# Swapping side chains on a minibinder for a CYTH domain-containing protein

The target is a CYTH domain-containing protein from Actinomycetes.

Target sequence: MGVEIERKFLLADSAWQQEVTHTLHLRQGFLSTDRERVVRVRLIDGESGFLTVKGRRVEHRRFEFEYPIPGDDAAFMLDHLCIQPVIAKRRHVLGGRTPGEWIVDEFEAENEGLIVCEVEYQEGDTFELPAWMGEDVSYDDRYANSSLQRTPFTTW

Starting minibinder: SEAFKPLLIIAIAFIDDSDELNTLKFALEFLEKKFEKYKDEFSDEEQEILKEAIKELKKKIDRVEKKNQ

Predicted starting complex, target first:
């Protein structure tokens, strides 16, 4: 069972933009938000679809299973089966930082104006906070994607 | 089959969590279409499991239709 830790931060300034290597467009939604079984659909760049099942988090652990699905199926699910509204965002992937995977999400549509940095890393890893990183919001439930789906940033 | 688990996960999600009639009908149509597309890739056991899940979804649709009427 893989253990990934995810932290979320607001941005103090725009210097992160210099670290971007590429940008993905994500559409994602939920078929189920049951706390014991989250079922998520994601479509990347209108082409690559994924179905993800996540279990309940116990401490910092949660099981996760991801299945590639046809992009057209993901699009259909996002349009017709997922709980509305679905989330749209541009995911900027940062390079040159270790350890972990570093991204900055710029939200669109109902969450327009929200920009969040996420760092995914393995338990035991450490990293230094860049000067452009702002407030740690990892434990603020409002920034969870399921919460943003129900109570979009534009309604705060 | 690689299609089996995703389809079963989708079916269970709607059986357990949805009560919106139009969404349930779209899910049924999707699952039936995908079942026919992939059924030759399923084992007999996988087919039986998916057929039962589809049947349960049909029962849920009937219950929700009666509740809404």
């Amino acid at each position: 069972m893989g253990v990934e830790i995810e932290r979320k931060f607001l941005l103090a300034d725009s210097a992160w933009q210099q670290e971007v290597t590429h940008t993905l467009h994500l559409r994602q939604g939920f078929l189920s938000t049951d706390r014991e079984r989250v079922v998520r659909v994601r479509l990347i760049d209108g082409e690559s679809g994924f179905l993800t099942v996540k279990g309940r988090r116990v401490e910092h652990r949660r099981f996760e299973f991801e299945y590639p699905i046809p992009g057209d199926d993901a699009a259909f699910m996002l349009d017709h089966l997922c709980i509305q509204p679905v989330i749209a965002k541009r995911r900027h992937v940062l390079g040159g930082r270790t350890p972990g995977e570093w991204i900055v999400d710029e939200f669109e549509a109902e969450n327009e104006g929200l920009i969040v940095c996420e760092v995914e890393y393995q338990e035991g890893d450490t990293f230094e906070l860049p000067a452009w990183m702002g407030e740690d919001v990892s434990y603020d439930d409002r920034y969870a994607n399921s919460s943003l789906q129900r109570t979009p940033f534009t309604t705060w | 089959s690689e299609a089996f688990k995703p389809l079963l996960i989708i079916a269970i999600a709607f059986i357990d969590d949805s009560d919106e009639l139009n969404t349930l009908k779209f899910a049924l149509e999707f699952l039936e279409k995908k079942f026919e597309k992939y059924k030759d890739e399923f084992s007999d056991e996988e087919q039986e499991i998916l057929k039962e899940a589809i049947k349960e979804l049909k029962k849920k649709i009937d219950r929700v239709e009666k509740k809404n009427q």

Nothing here is measured: every structure and every effect on binding is a model's prediction.

## Design 1

Three swaps come together: I to Y at position 10, D to N at 17 and F to Y at 30. This variant is predicted to bind worse than the starting baseline, and has no reliable pose. In the baseline, binder I10 touches target L51 and M77, binder F30 touches target D73, F76 and M77, and binder D17 hydrogen-bonds to target S32. Tyrosine's hydroxyl may suit the mostly oily patches poorly, but no swap is isolated.

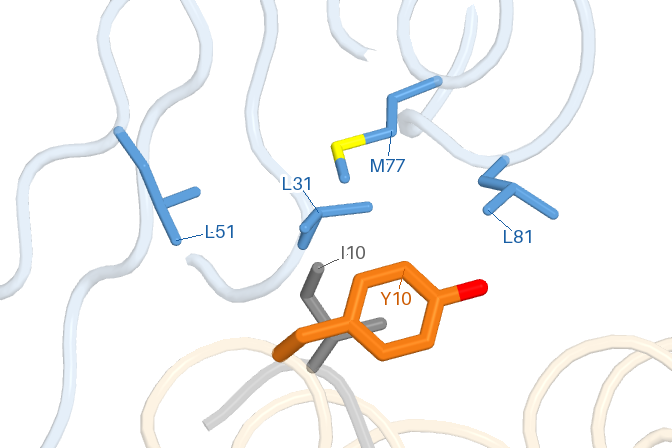
I to Y at position 10 near target L31, L51, M77 and L81, with the old side chain gray, the new one orange and target residues blue. Here and below, any dashes link polar atoms that lie close in one sampled model; the discussion ignores those that don't recur across predictions.

## Design 2

With P to V at position 6, predicted binding falls. P6, in the binder's first helix, rests against target Y67 and I69, whereas the variant cannot be placed with confidence. Valine is also small and nonpolar, so those contacts do not explain the loss.

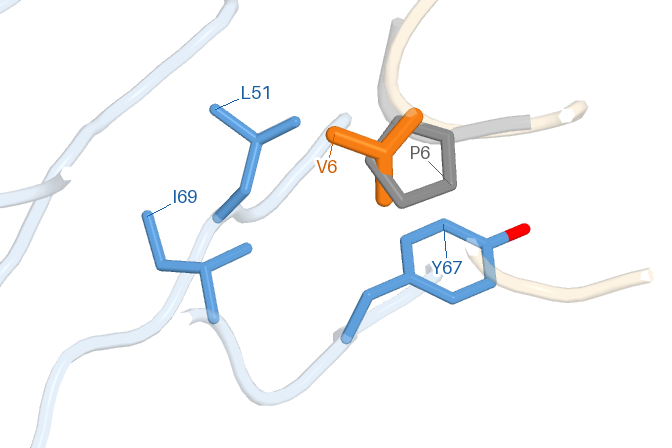
P to V at position 6, with target L51, Y67 and I69.

## Design 3

Relative to the baseline, F to N at position 26 makes the predicted interaction far stronger. On the binder's second helix, F26 lies against target F76 and H80, while N26 only grazes target H80 and L81. Yet binder I10 now reaches target L31, and binder F30 reaches target L81. Removing the bulky ring may let both helices seat better. This becomes the baseline.

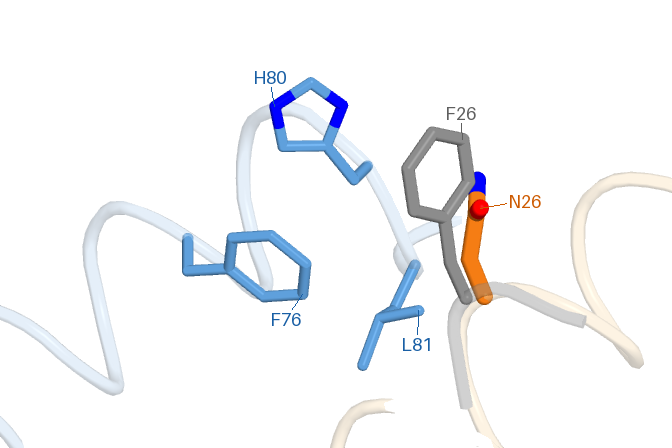
F to N at position 26, with target F76, H80 and L81.

## Design 4

With P to W at position 6, T to Y at 23 and F to I at 30, the binder likely ranks far below the baseline. No dependable pose emerges. Large rings may crowd the places where binder P6 meets target I69 and binder T23 meets target L81, while isoleucine may underfill the space of binder F30.

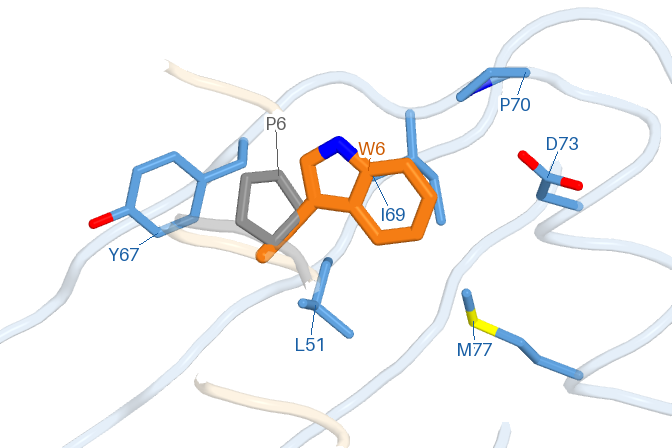
P to W at position 6, with target L51, Y67, I69, P70, D73 and M77.

## Design 5

The variant with A to S at position 13, F to P at 14 and F to K at 30 shows far poorer predicted binding. Its placement is uncertain. In the baseline, binder A13 touches target V39, and binder F14 covers target L31 and L81. Proline could disrupt the first helix, and lysine brings charge to the nonpolar patch that binder F30 occupies.

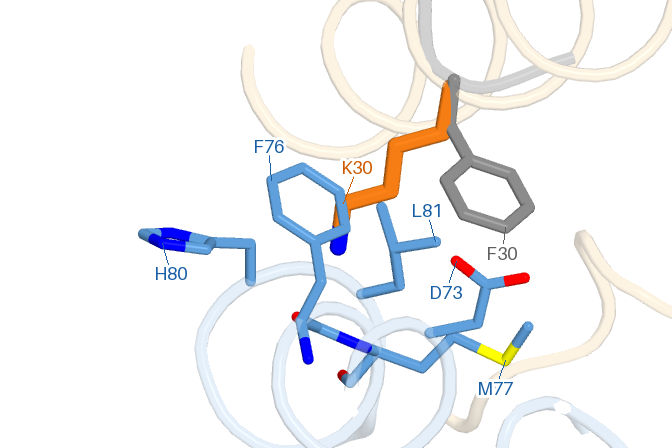
F to K at position 30, with the variant laid onto the earlier design's pose beside target D73, F76, M77, H80 and L81.

## Design 6

Here's the deal with E to H at position 2: the variant is predicted to bind about the same. Neither side chain, at the start of the first helix, keeps steady contact with the target. Binder D17 gains a salt bridge to target R37 without evident benefit, and the baseline stays.

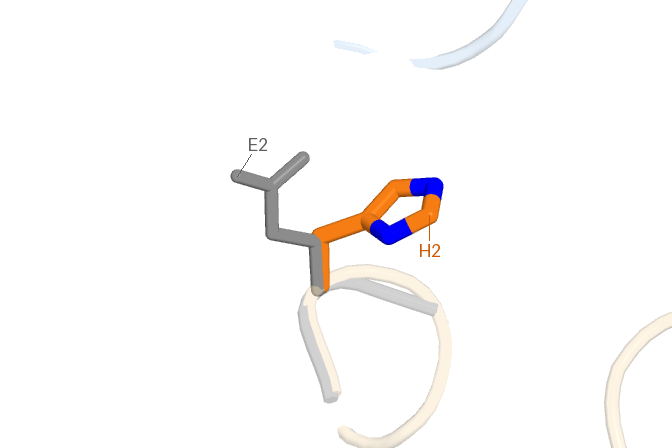
E to H at position 2, with no target residue close enough to be drawn.

## Design 7

With I to M at position 9, A to P at 13 and K to R at 34, predicted binding falls sharply. The model finds no convincing arrangement. In the baseline, binder I9 nestles among target V39, L51, V53 and Y67, and binder K34 forms a salt bridge with target D73. Methionine stays nonpolar and arginine stays positive, so the helix-breaking proline is a plausible, unproven culprit.

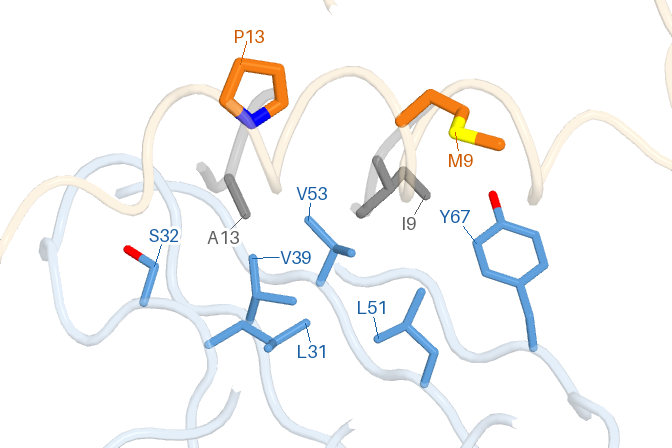
I to M at position 9 and A to P at 13, with target L31, S32, V39, L51, V53 and Y67.

## Design 8

Relative to the baseline, E to H at position 2, L to I at 7 and D to R at 17 make the predicted interaction stronger. Binder positions 2 and 7 lack steady target contact before and after. So does D17 in the binder's loop, but R17 hydrogen-bonds to the backbone of target L31 and L81. Arginine's reach and multiple donors suit backbone carbonyls, making it the likeliest contributor, though it is not isolated.

Binder K34 also packs against target D73, while binder T23 leaves target L81. All three swaps enter the baseline.

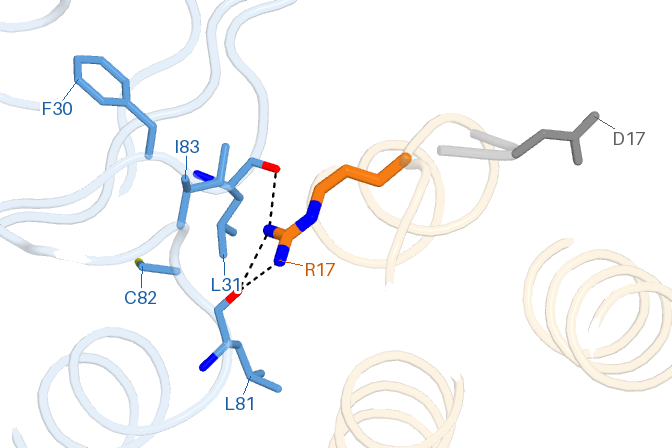
D to R at position 17, with the old binder laid onto the new pose beside target F30, L31, L81, C82 and I83.

## Design 9

With P to G at position 6, A to Q at 13 and R to D at 17, the binder likely ranks far below the baseline. No trustworthy pose remains. Glycine offers no side chain to target Y67 and I69, and glutamine adds polar bulk near target L31. Aspartate cannot donate the hydrogen bonds that binder R17 makes. Any of these could contribute.

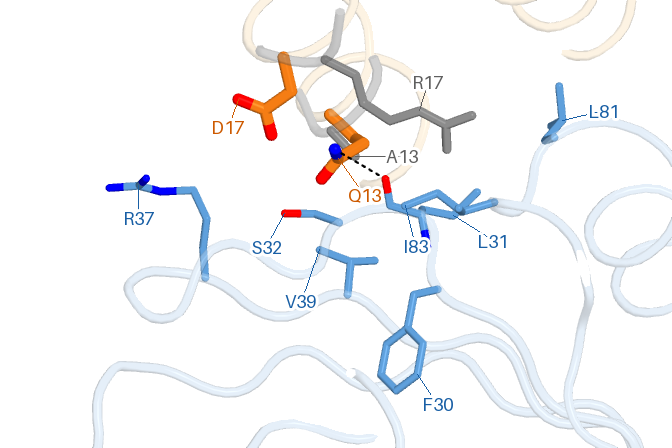
R to D at position 17 and A to Q at 13, with target F30, L31, S32, R37, V39, L81 and I83.

## Design 10

The variant with A to H at position 13, F to M at 14 and Y to L at 38 shows essentially unchanged predicted binding. Binder H13 reaches target V39, where alanine only brushes target L31. Binder M14 touches target L31 and L81 more lightly than phenylalanine, and position 38 loses a faint contact with target P70.

Binder N26 settles against target H80, but binder I9 loses target V39, and binder I10 loses target L31 and L51. Gains and losses may cancel, and the baseline stays.

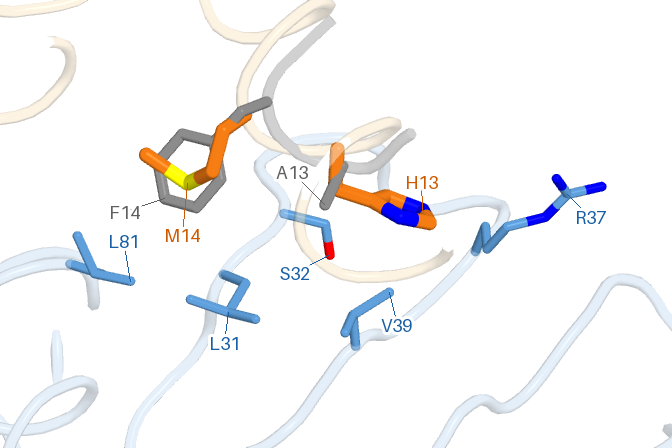
F to M at position 14 and A to H at 13, with target L31, S32, R37, V39 and L81.

## Design 11

Here's the deal with P to V at position 6, F to M at 14 and K to E at 51: the variant is predicted to bind better. Binder V6 keeps proline's contacts with target Y67 and I69 and adds target L51. Binder M14 keeps target L81 but gives up target L31, and binder position 51, in the third helix, has no steady contact either way.

Binder H2 now packs against target Y67 and P68 and hydrogen-bonds to the latter's backbone, while binder K34 loses its packing against target D73. Valine alone fares worse in design 2, so its value seems to depend on the surrounding sequence. All three swaps are carried forward.

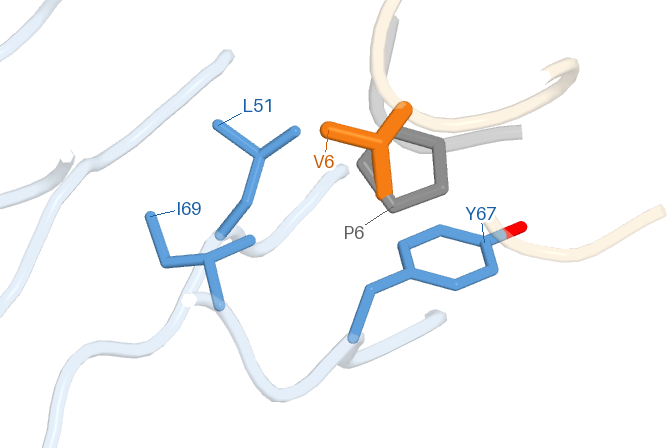
P to V at position 6, with target L51, Y67 and I69.

## Design 12

With H to A at position 2, M to T at 14 and N to S at 26, predicted binding drops steeply. Every new side chain is shorter. Binder A2 loses target Y67 and P68, binder T14 loses target L81, and binder S26 only skims target F76, H80 and L81. Binder I9 also loses target Y67, and binder I10 and A13 lose target L31, suggesting that the first helix loosens.

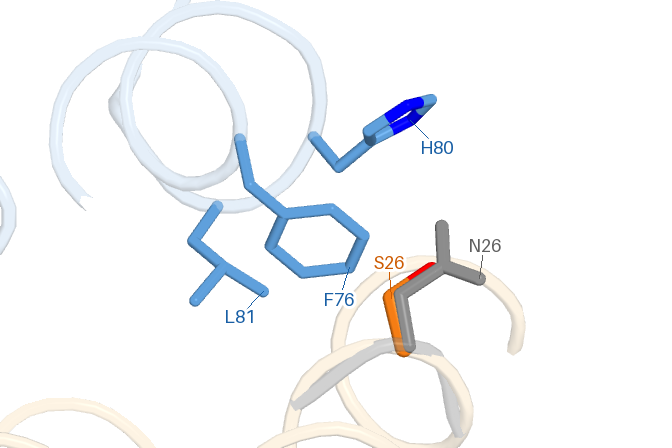
N to S at position 26, with target F76, H80 and L81.

## Design 13

Relative to the baseline, V to Q at position 6, M to Y at 14 and A to G at 27 make the predicted interaction far weaker. The pose is unresolved. Glutamine puts a polar group into the nonpolar site of binder V6. Binder M14 and A27 both touch target L81, where a hydroxyl or a missing methyl may be unwelcome.

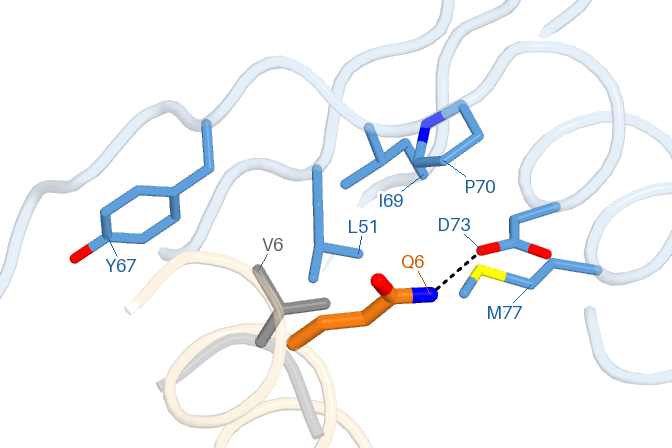
V to Q at position 6, with target L51, Y67, I69, P70, D73 and M77.

## Design 14

With A to G at position 13, R to K at 17 and K to H at 34, the binder likely ranks far below the baseline. It has no credible placement. Glycine removes the methyl facing target L31. Lysine keeps arginine's charge but lacks its broad hydrogen-bonding group, and mostly neutral histidine is probably a poor partner for target D73.

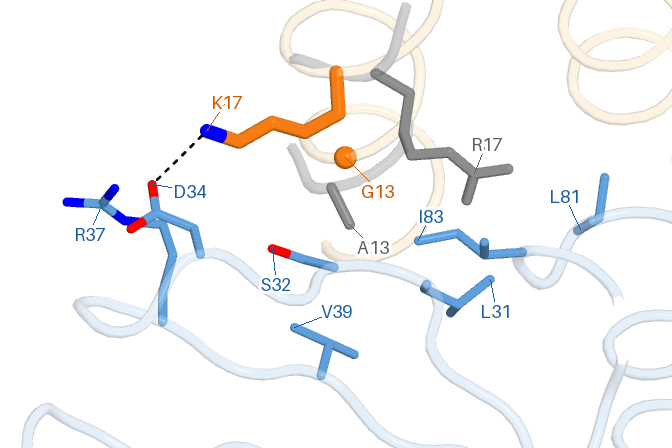
R to K at position 17 and A to G at 13, with target L31, S32, D34, R37, V39, L81 and I83.

## Design 15

The variant with I to T at position 12, R to Q at 17 and F to V at 30 shows far poorer predicted binding. Binder position 12 just brushes target R37 either way. Binder Q17 rests on target L31 and S32, without arginine's backbone hydrogen bonds or its contact with target I83. Binder V30 keeps target F76 but loses D73, M77 and L81. Shorter reach at both 17 and 30 probably matters.

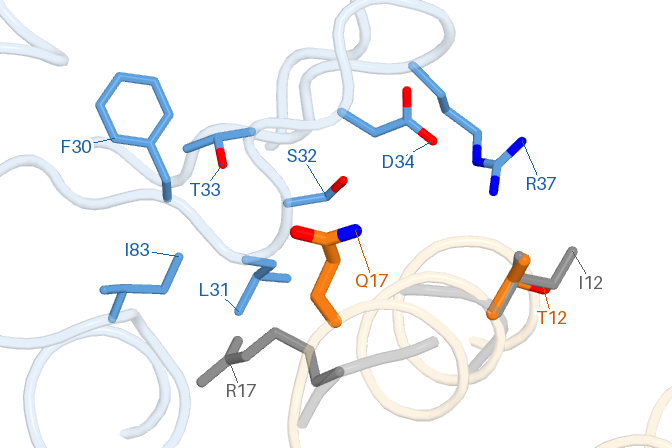
R to Q at position 17 and I to T at 12, with target F30, L31, S32, T33, D34, R37 and I83.

## Design 16

Here's the deal with D to E at position 16, R to I at 17 and N to H at 26: the variant is predicted to bind far worse. Binder E16 preserves the salt bridge to target R37. Binder I17 touches target S32, but its side chain cannot hydrogen-bond. Binder H26 restores a ring against target F76 and H80, while binder I10 and A13 lose target L31 and binder A27 loses target L81. Bulk at 26 may again hinder seating, though the loss of arginine is an equally plausible cause.

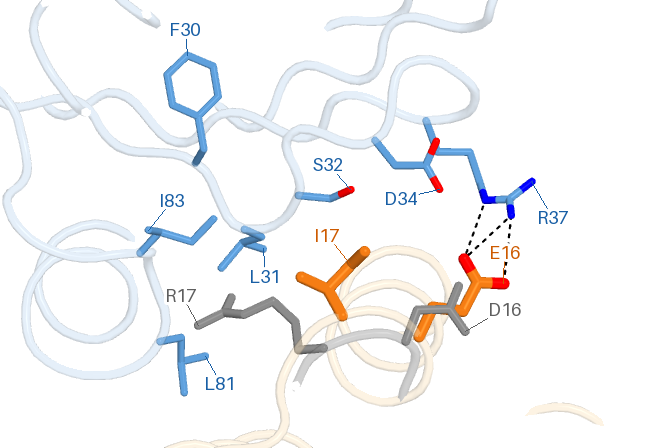
R to I at position 17 and D to E at 16, with target F30, L31, S32, D34, R37, L81 and I83.

## What this target wants

The best overall is design 11, which also carries the swaps from designs 3 and 8. It is predicted to bind far better than the start, with a confidently modelled interface.

Final sequence: SHAFKVILIIAIAMIDRSDELNTLKNALEFLEKKFEKYKDEFSDEEQEILEEAIKELKKKIDRVEKKNQ

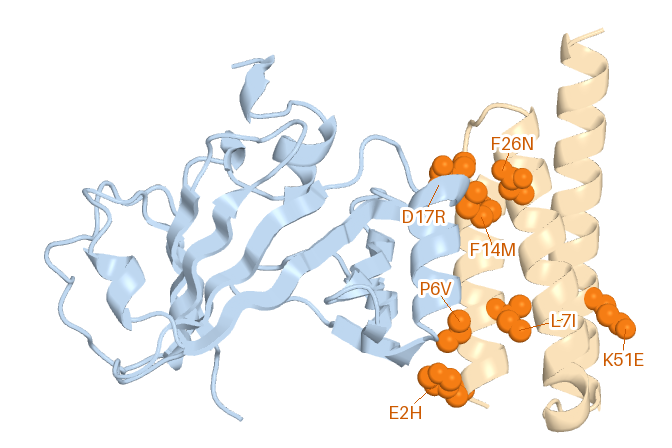
The whole final complex, with the target pale blue, the binder pale orange and side chains that differ from the start as orange spheres.

The predictions favor a nonpolar face on the binder's first helix. Binder V6, I9 and I10 cover the patch formed by target V39, L51, V53, Y67, I69 and M77, while binder A13 and M14 meet target L31 and L81. Binder H2 and K5 extend this face along target Y67.

On the second helix, they favor a large aromatic at binder position 30, against target F76, M77 and L81, with alanine at 27 and a modest side chain at 26. Asparagine there is the only swap that improves predicted binding on its own.

Around this core, they favor arginine at binder position 17 for hydrogen bonds to the target's backbone, an acid at 16 for target R37, and lysine at 34 for target D73.

They disfavor designs that introduce proline or glycine into the contacting helices, put a ring at 26, or replace binder R17 or F30. Most of these warnings come from combined swaps, so they are less certain for any one position.